A tryptophan, its broad indole ring projecting from a β-strand, was the landmark of this binding site. It belonged to the target, a group I intron-associated PD-(D/E)XK endonuclease from Caldifermentibacillus hisashii.

The target sequence, possibly a single domain of the protein: MANEAITKGRHAELIAITALLANGWTVMEPTAPDVYDLGITRPGSTEFRRVQVKMARLRHKDGTDWVVVNGTRNNGEYYGTDEIDYFIGVHDGVAYMFKNRGLSEYWCKPSELDERWTRLDASITNLSEAI

The starting design, an 85-residue minibinder: MKYKIESVKVSVTDKDGNEKRARASDSRVNNDKDRVEFDIEIDQDKDGDYDERNRVRAKADKEIIEVELDIDAYKMSAEVTLEKI

Predicted starting complex, target first:
């Protein structure tokens, strides 16, 4: 059986890849491990964007729940905006994309996810309906 | 030499020059590593919720420590007052 942490991390990356594809992005993965998990471009653009995928965590603070995406490496160092352009936080199987701003953590109430971060609908359900 | 934190004062300004409401939290000293650590929590859009956060680490080698950070989103400063114990 695969290591649970590795499997969960890869699962989040596959969710992000699927969501990005459904939203018209071209998605690339580094052949060897790199500072970013994914590279993305849009049709008609030569701009390459670097993406880090994170499993979001639920935390309780100040009487309410928060979805939290950690913007740091395992050693606690920030991802620089010259290294990573976007984060994708995966929460409850859904990918939410937002710009790297050089911060340690990004906090969002669950009820505000669609307003504050960009939800990447996979459209897999819509494709299934067509079949 | 052992320290404890007496106070942490923080100031956060966005790149347009607007002051942001901010506070320090989770402040601690690791005396084995001569290090003070704290979060700067930021209310990005003035809704009363602290929805952004930066962890700061600095050397705890004197009683008043000043930290300045200039990151893409913000200029931040902190003044840490340590008390020798």
């Amino acid at each position: 059986m695969a290591n649970e942490a590795i499997t969960k991390g890869r699962h989040a990356e596959l969710i992000a890849i699927t969501a990005l594809l459904a939203n018209g992005w071209t998605v690339m993965e580094p052949t060897a491990p790199d500072v970013y998990d994914l590279g993305i471009t849009r049709p008609g653009s030569t701009e390459f964007r670097r993406v880090q995928v994170k499993m979001a965590r639920l935390r309780h603070k100040d009487g309410t729940d928060w979805v939290v995406v950690n913007g740091t490496r395992n050693n606690g160092e920030y991802y620089g905006t010259d290294e990573i352009d976007y984060f994708i936080g995966v929460h409850d199987g859904v990918a939410y994309m937002f710009k790297n701003r050089g911060l340690s953590e990004y906090w969002c109430k669950p009820s505000e996810l669609d307003e504050r971060w960009t939800r990447l609908d996979a459209s897999i359900t819509n494709l299934s309906e067509a079949i | 030499m052992k320290y404890k934190i007496e106070s942490v004062k923080v100031s956060v300004t966005d790149k347009d020059g607007n002051e942001k409401r901010a506070r320090a939290s989770d402040s601690r000293v690791n005396n084995d590593k001569d290090r003070v650590e704290f979060d700067i929590e930021i209310d990005q859009d003035k809704d009363g919720d602290y929805d952004e956060r930066n962890r700061v680490r600095a050397k705890a080698d004197k009683e008043i420590i000043e930290v300045e950070l200039d990151i893409d989103a913000y200029k931040m400063s902190a003044e840490v007052t340590l008390e020798k114990i």

All structures and binding effects described here were predicted by computation, and none was measured. At each step, a script made one or more mutations in the template, meaning the best binder so far. The first template was the starting design, which could not be placed reliably on the target.

## Step 1: Asp49Lys

In the Asp49Lys variant, the binder's predicted hold on the target was weaker. The mutation reversed the charge of a loop residue, replacing a short carboxylate with a long amine. Neither version docked convincingly, so contacts could not explain the loss, and Asp49 stayed.

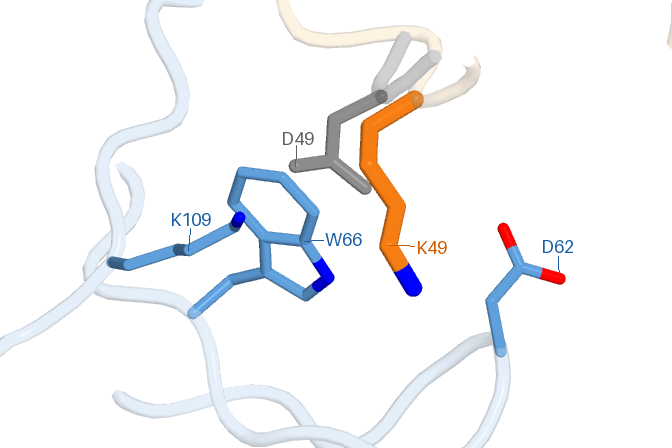
Asp49Lys near target Asp62, Trp66 and Lys109, with the old side chain in gray, the new one in orange and target residues in blue. Here and below, any dashes link polar atoms that lie close in one sampled model; only those that persist from model to model count as bonds in the text.

## Step 2: Glu52Ile

Glu52Ile amounted to a predicted setback. On the binder's fifth strand, an acid gave way to a branched hydrocarbon. Isoleucine generally suits strands, but the binder still had no dependable placement, and the mutation was dropped.

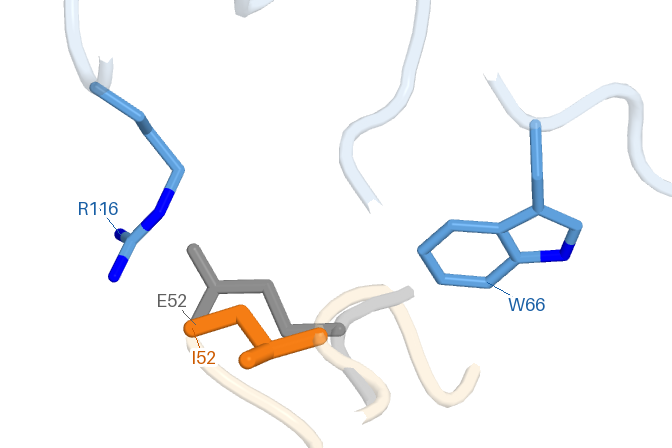
Glu52Ile with target Trp66 and Arg116, the old binder superimposed on the new pose.

## Step 3: Arg53Leu

Once Arg53Leu was made, modelled recognition of the target deteriorated. The next position along the strand lost its positive charge and its side-chain hydrogen-bond donors. Without a trustworthy complex, the cause remained open. The template kept Arg53.

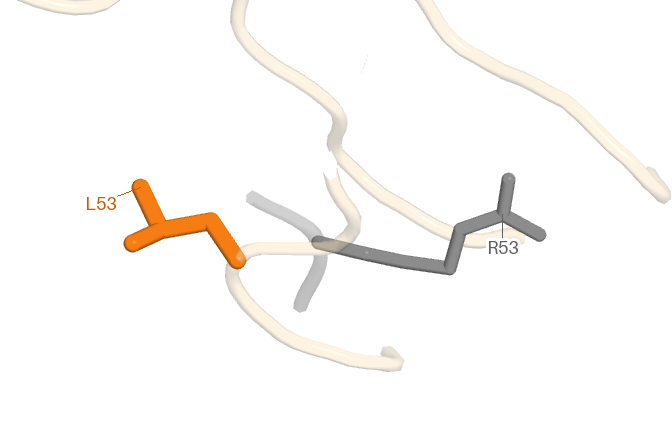
Arg53Leu, with the old binder laid over the new pose and no target residue near enough to draw.

## Step 4: Glu52Leu and Asn54Phe

Under Glu52Leu and Asn54Phe, predicted binding was worse. Two polar side chains on the same face of the fifth strand became hydrophobic, one of them a bulky ring. No clear binding mode emerged, neither mutation could be blamed alone, and both were discarded.

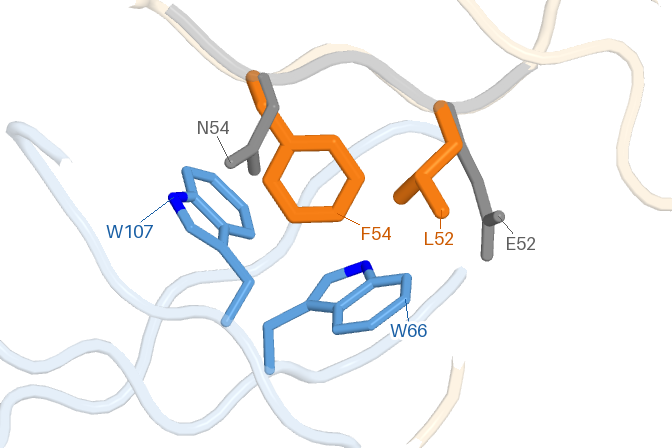
Glu52Leu and Asn54Phe with target Trp66 and Trp107, the old binder superimposed on the new pose.

## Step 5: Glu52Asp and Asp72Gln

Glu52Asp and Asp72Gln left the binder predicted to bind about as tightly as before. Unlike the template, however, this variant had a readable interface. Asp52 formed a salt bridge with the target's Arg101 and rested against its Leu103, while Gln72, in a loop, lay against target Thr81 and hydrogen-bonded to it. With no net gain, the template stood.

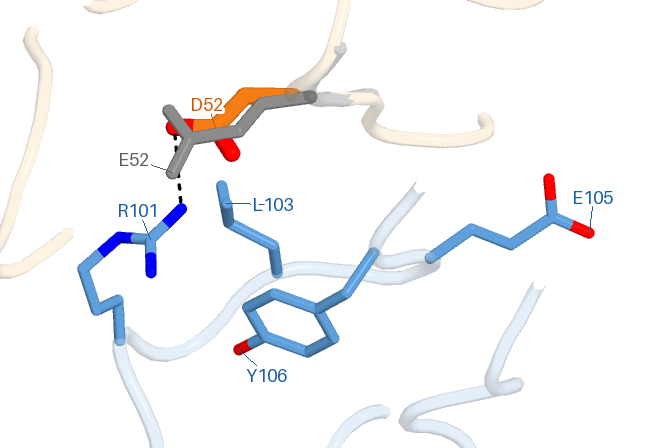
Glu52Asp beside target Arg101, Leu103, Glu105 and Tyr106.

## Step 6: Tyr74His

In the Tyr74His variant, the computed hold on the target was weaker. A smaller, more polar ring replaced the phenol on the binder's seventh strand. Both placements were too uncertain to offer a structural reason, and Tyr74 was retained.

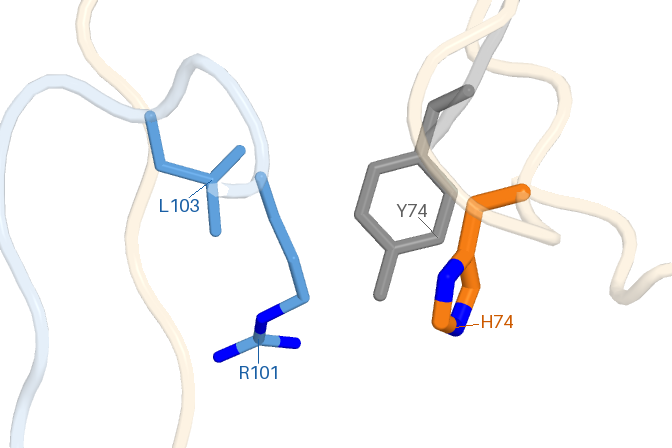
Tyr74His near target Arg101 and Leu103.

## Step 7: Asn54Val

The predicted verdict on Asn54Val was an improvement. The previously unsettled binder now took up a defined position, with Val54 just grazing target Leu103 and Ser104. Such light contact suggested that valine's preference for β-structure may have helped by steadying the fifth strand, alongside its small nonpolar surface. This variant became the template.

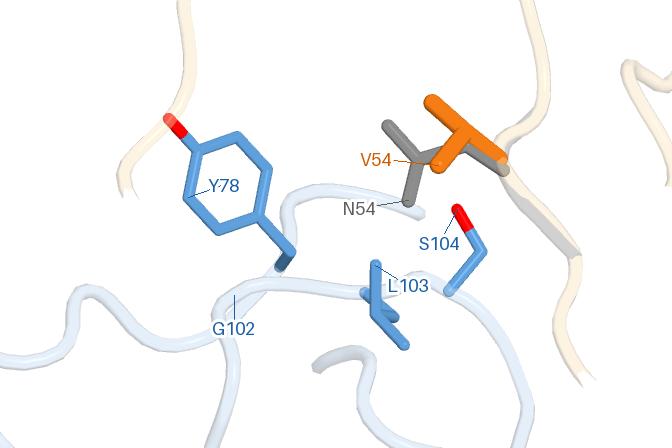
Asn54Val with target Tyr78, Gly102, Leu103 and Ser104.

## Step 8: Ile5Val, Ile71Val and Asp72Ala

When Ile5Val, Ile71Val and Asp72Ala were made, predicted recognition improved. Position 5, on the first strand, had no lasting target contact in either form. On the sixth strand, Ile71 had only brushed target Tyr78, Gly102 and Leu103, whereas Val71 settled against Tyr78. Ala72 gave up the aspartate's hydrogen bond to target Thr81 but nestled against both Thr81 and Arg101, and binder Ala73 gained a main-chain hydrogen bond with the Arg101 backbone.

Smaller side chains may have let this segment approach more closely, though no single mutation could be credited. All three were carried forward.

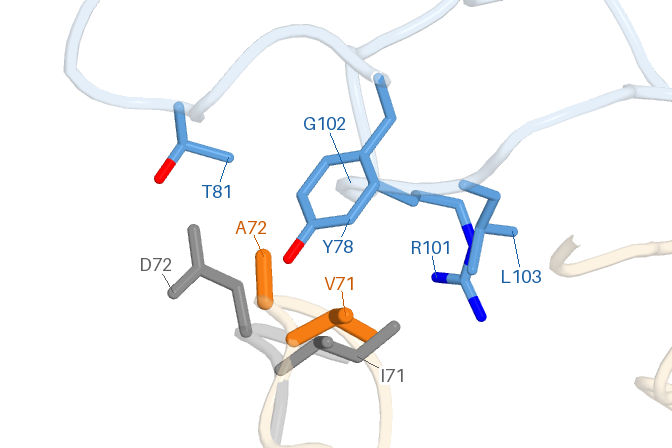
Ile71Val and Asp72Ala among target Tyr78, Thr81, Arg101, Gly102 and Leu103.

## Step 9: Arg53Val and Ala72Ser

Under Arg53Val and Ala72Ser, modelled binding was essentially unaffected. Val53 preserved the backbone hydrogen bonds with target Ser104 and Glu105 and the packing against Glu105 and Trp107, while removing a positive charge near target Lys61. Ser72 still touched target Thr81 but no longer Arg101. The backbone pairing apparently did not require arginine, although opposing effects could have cancelled. Neither mutation was kept.

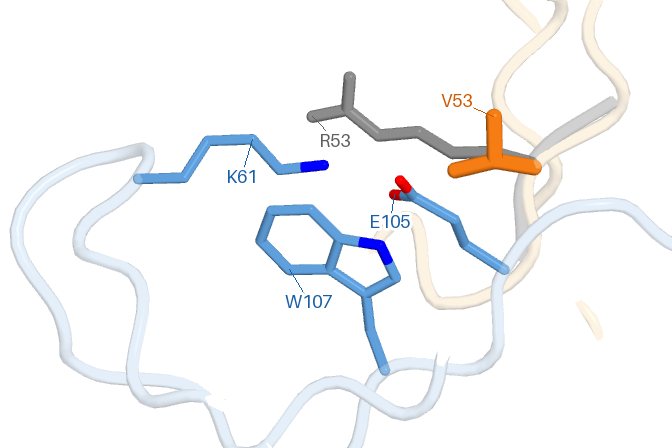
Arg53Val beside target Lys61, Glu105 and Trp107.

## Step 10: Asp45Asn and Val54Tyr

Asp45Asn and Val54Tyr left the binder predicted to bind far less tightly. In the template, loop residue Asp45 formed a salt bridge with target Arg116, and Val54 sat against target Leu103. The variant lost any reliable placement. Neutralizing the acid, crowding the valine's space with a large ring, or both could have been responsible. The template was unchanged.

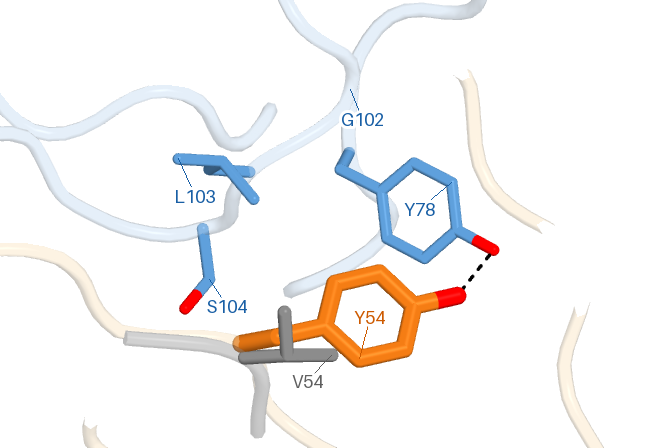
Val54Tyr with target Tyr78, Gly102, Leu103 and Ser104.

## Step 11: Glu52Leu and Arg55Asp

In the variant with Glu52Leu and Arg55Asp, the predicted hold was much weaker. Glu52 had paired with target Arg101 and leaned on Leu103, while Arg55 made a backbone hydrogen bond to target Ser104. No credible complex remained. Leucine could not replace the salt bridge, and aspartate, a poor strand former, may have unsettled the backbone. Both mutations were rejected.

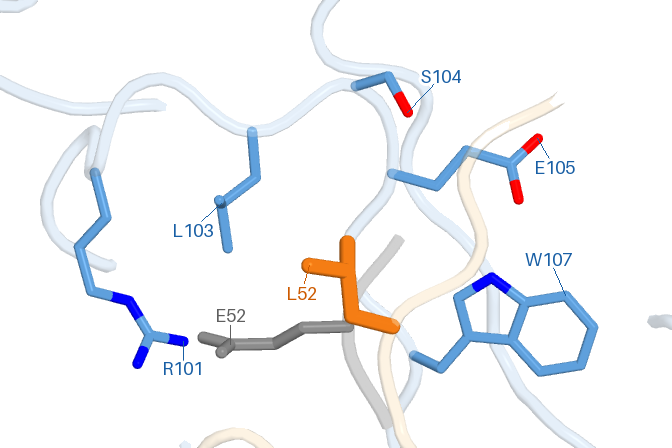
Glu52Leu with target Arg101, Leu103, Ser104, Glu105 and Trp107.

## Step 12: Glu41Asp, Gln44Glu and Glu52Arg

Together, Glu41Asp, Gln44Glu and Glu52Arg were a large predicted setback. Glu41, on the fourth strand, had formed a salt bridge with target Lys61, and loop residue Gln44 had skimmed target Arg101 and Arg116. Glu52 had been the charge partner of Arg101, making repulsion by the new arginine a plausible culprit. The variant could not be docked with certainty, and the three effects were inseparable. None of the mutations was retained.

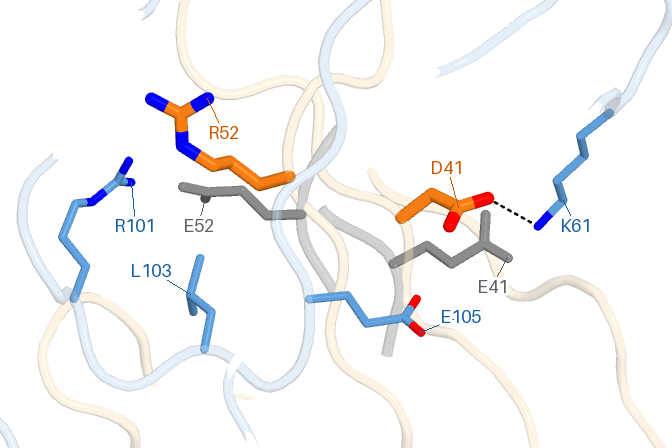
Glu52Arg and Glu41Asp with target Lys61, Arg101, Leu103 and Glu105.

## Step 13: Asp51Asn and Glu52Asp

With Asp51Asn and Glu52Asp in place, computed recognition improved. Asp51, on the fifth strand, had packed against target Trp107, paired with its backbone and formed a salt bridge with target Arg116. Asn51 kept the backbone pairing, hydrogen-bonded to Arg116 and added a side-chain hydrogen bond to the Trp107 backbone. The shorter Asp52 maintained the contacts with target Arg101 and Leu103.

Elsewhere, binder Gln44 gained a hydrogen bond to target Arg116, and binder Arg57 to the backbone of target Asn75, while binder Tyr74 lost its bond to Arg101. An amide can donate hydrogen bonds where a carboxylate cannot, which may have contributed, but this step tested only the pair. Both entered the template.

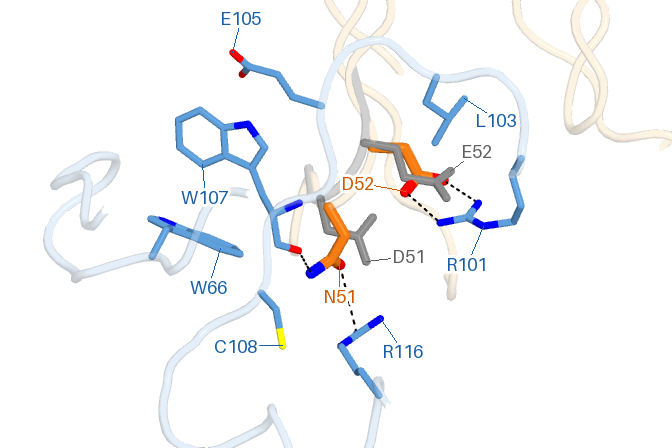
Asp51Asn and Glu52Asp among target residues including Arg101, Leu103, Trp107 and Arg116.

## Step 14: Gln44Pro

Under Gln44Pro, predicted binding was better. The glutamine's hydrogen bond to target Arg116 gave way to a glancing touch, so the contacts did not account for the gain. Proline restricts the backbone and may have held this loop in a shape suited to the target. Pro44 was carried forward.

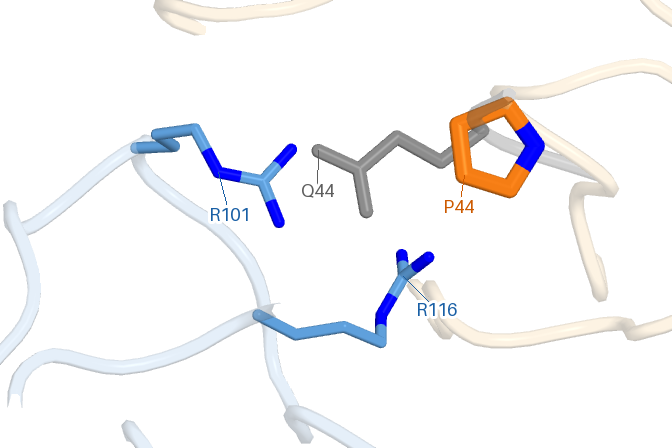
Gln44Pro near target Arg101 and Arg116.

## Step 15: Val71Arg

Val71Arg was expected to leave the binder holding on about as tightly. Like valine, arginine lay against target Tyr78, and it also reached the backbone of target Gly102 with a hydrogen bond. Meanwhile, binder Arg55 lost a salt bridge with target Glu105, perhaps offsetting that addition. Val71 stayed.

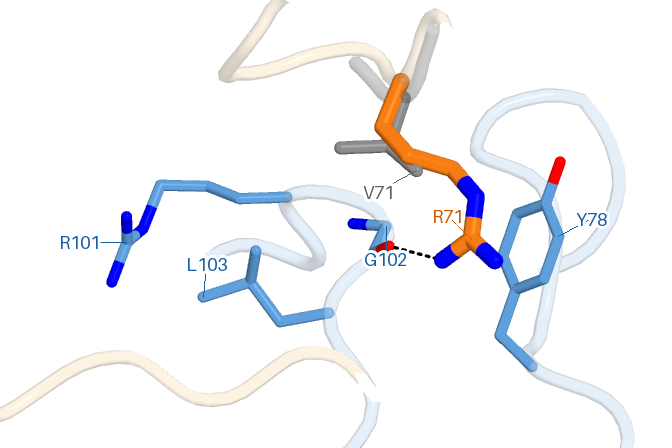
Val71Arg beside target Tyr78, Arg101, Gly102 and Leu103.

## Step 16: Asn51Asp, Asp52Glu and Val80Leu

In the variant carrying Asn51Asp, Asp52Glu and Val80Leu, the modelled hold was far weaker. Asp51 packed against target Trp66 and Trp107 and regained the Arg116 salt bridge, but lacked the side-chain bond to the Trp107 backbone. Glu52 had the same partners as Asp52, and position 80, on the seventh strand, made no persistent target contact either way. Binder Arg55 also lost its bridge to target Glu105. Suspicion fell mainly on the reversions at 51 and 52, and the template stood.

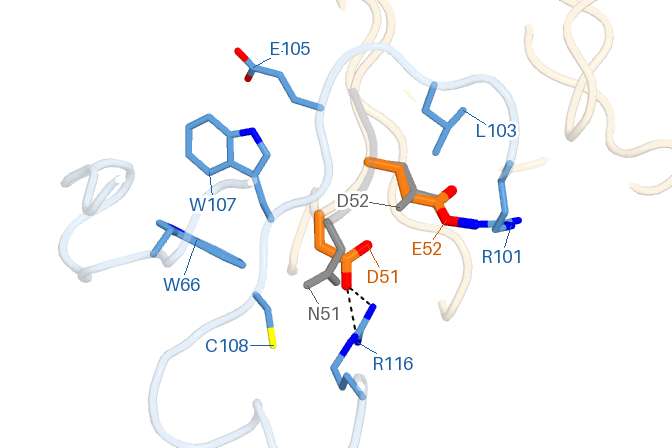
Asn51Asp and Asp52Glu among target residues including Trp66, Arg101, Trp107 and Arg116.

## Step 17: Asn51Asp

On its own, Asn51Asp was a major predicted setback. Main-chain pairing with target Trp107 survived, but the amide's hydrogen bond to that backbone vanished. Aspartate formed a salt bridge with target Arg116 while bringing negative charge close to target Glu112. This isolated the importance of Asn51 in this template and suggested that a neutral donor was worth more here than an ion pair. Asn51 remained.

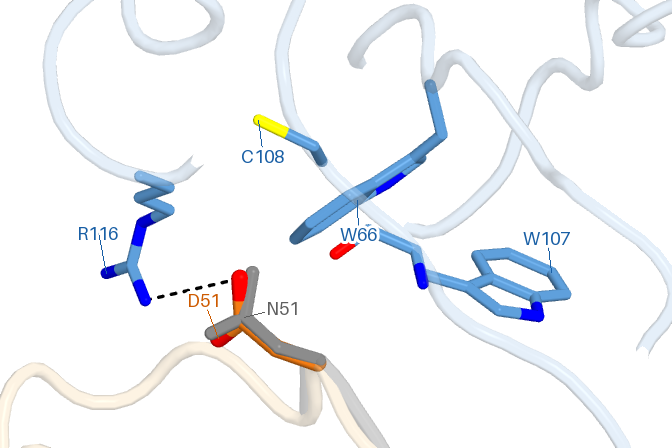
Asn51Asp with target Trp66, Trp107, Cys108 and Arg116.

## Step 18: Asp49Ser

After Asp49Ser was made, predicted recognition deteriorated. Serine still rested on target Trp66 and removed a negative charge near target Glu112, but it forfeited the salt bridge with target Lys109. Binder Arg23 also lost its bridge to target Asp62, as did binder Arg53 and Arg55 to target Glu105. The aspartate's attraction seemed to outweigh its repulsion, and Asp49 was kept.

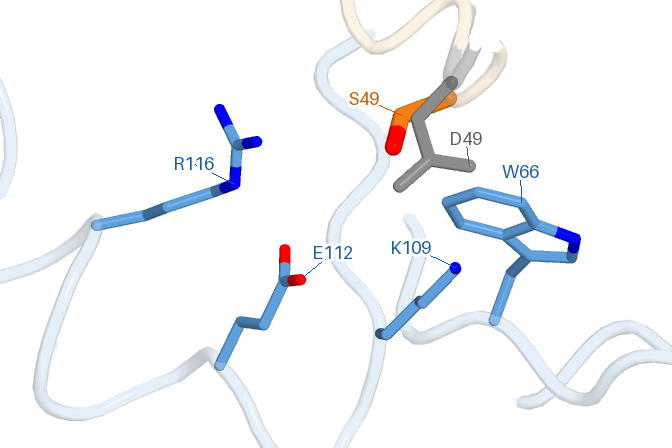
Asp49Ser near target Trp66, Lys109, Glu112 and Arg116.

## Step 19: Glu41Phe and Asp49Gly

Under Glu41Phe and Asp49Gly, computed binding was far worse. The mutations removed the acids that had paired with target Lys61 and Lys109, along with the side chain that had rested on target Trp66, and the binder no longer found a well-defined position. Lost charge pairing and a looser loop were both plausible causes. Neither mutation was adopted.

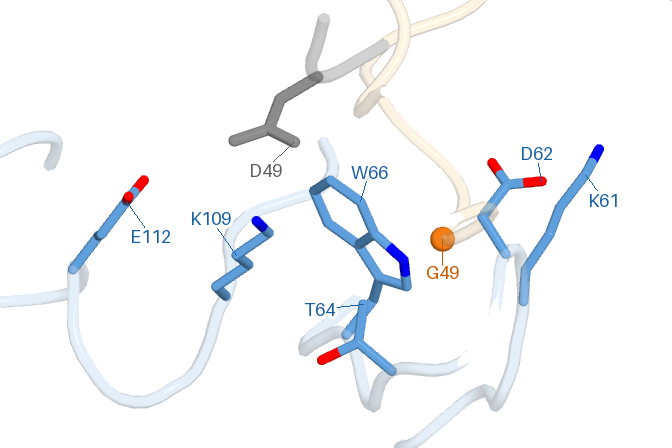
Asp49Gly with target residues including Trp66, Lys109 and Glu112, the variant superimposed on the earlier design's pose.

## The final design

The best design overall was the template from step 14: MKYKVESVKVSVTDKDGNEKRARASDSRVNNDKDRVEFDIEIDPDKDGDYNDRVRVRAKADKEIIEVELDVAAYKMSAEVTLEKI

It carried Ile5Val, Gln44Pro, Asp51Asn, Glu52Asp, Asn54Val, Ile71Val and Asp72Ala. Its predicted binding was far better than that of the starting design, and its interface was modelled with confidence.

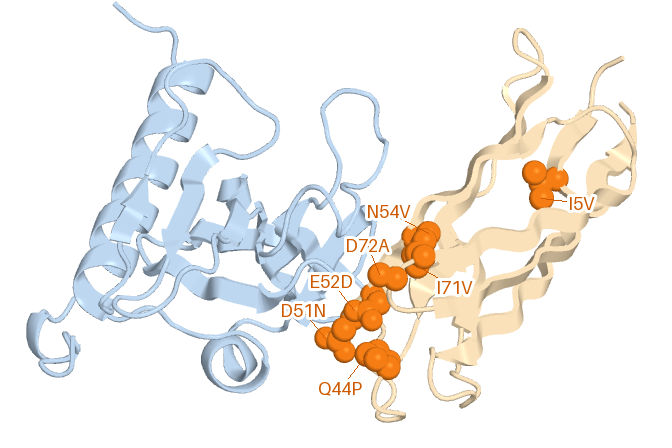
The whole final complex, with the target in pale blue, the binder in pale orange and side chains that differ from the start as orange spheres.

## What this target wanted from a binder

The predictions favored a binder strand, residues 51 to 55, hydrogen-bonded through its backbone to target Ser104, Glu105 and Trp107. Along it, they preferred a neutral amide at 51, an acid at 52 facing target Arg101, and a compact, strand-friendly valine at 54 against target Leu103. Binder Arg53 and Arg55 paired with target Glu105, although valine at 53 was tolerated in one double mutant.

Around that strand, the favored design matched charges: binder Glu41, Asp45, Asp49 and Arg23 met target Lys61, Arg116, Lys109 and Asp62, respectively. Proline suited loop position 44. Binder Val71 and Tyr74 covered target Tyr78 and Leu103, with arginine also tolerated at 71, while small Ala72 and the Ala73 backbone engaged target Arg101.

The predictions argued against aspartate at 51 and against giving up the acid at 49, and, in the poorly placed starting design, against leucine at 53 and histidine at 74. Variants with a hydrophobic or positive residue at 52, an aromatic ring at 54, aspartate at 55, or no acid at 41 or 45 also fared worse, though most of that evidence came from combined mutations and was correspondingly less certain.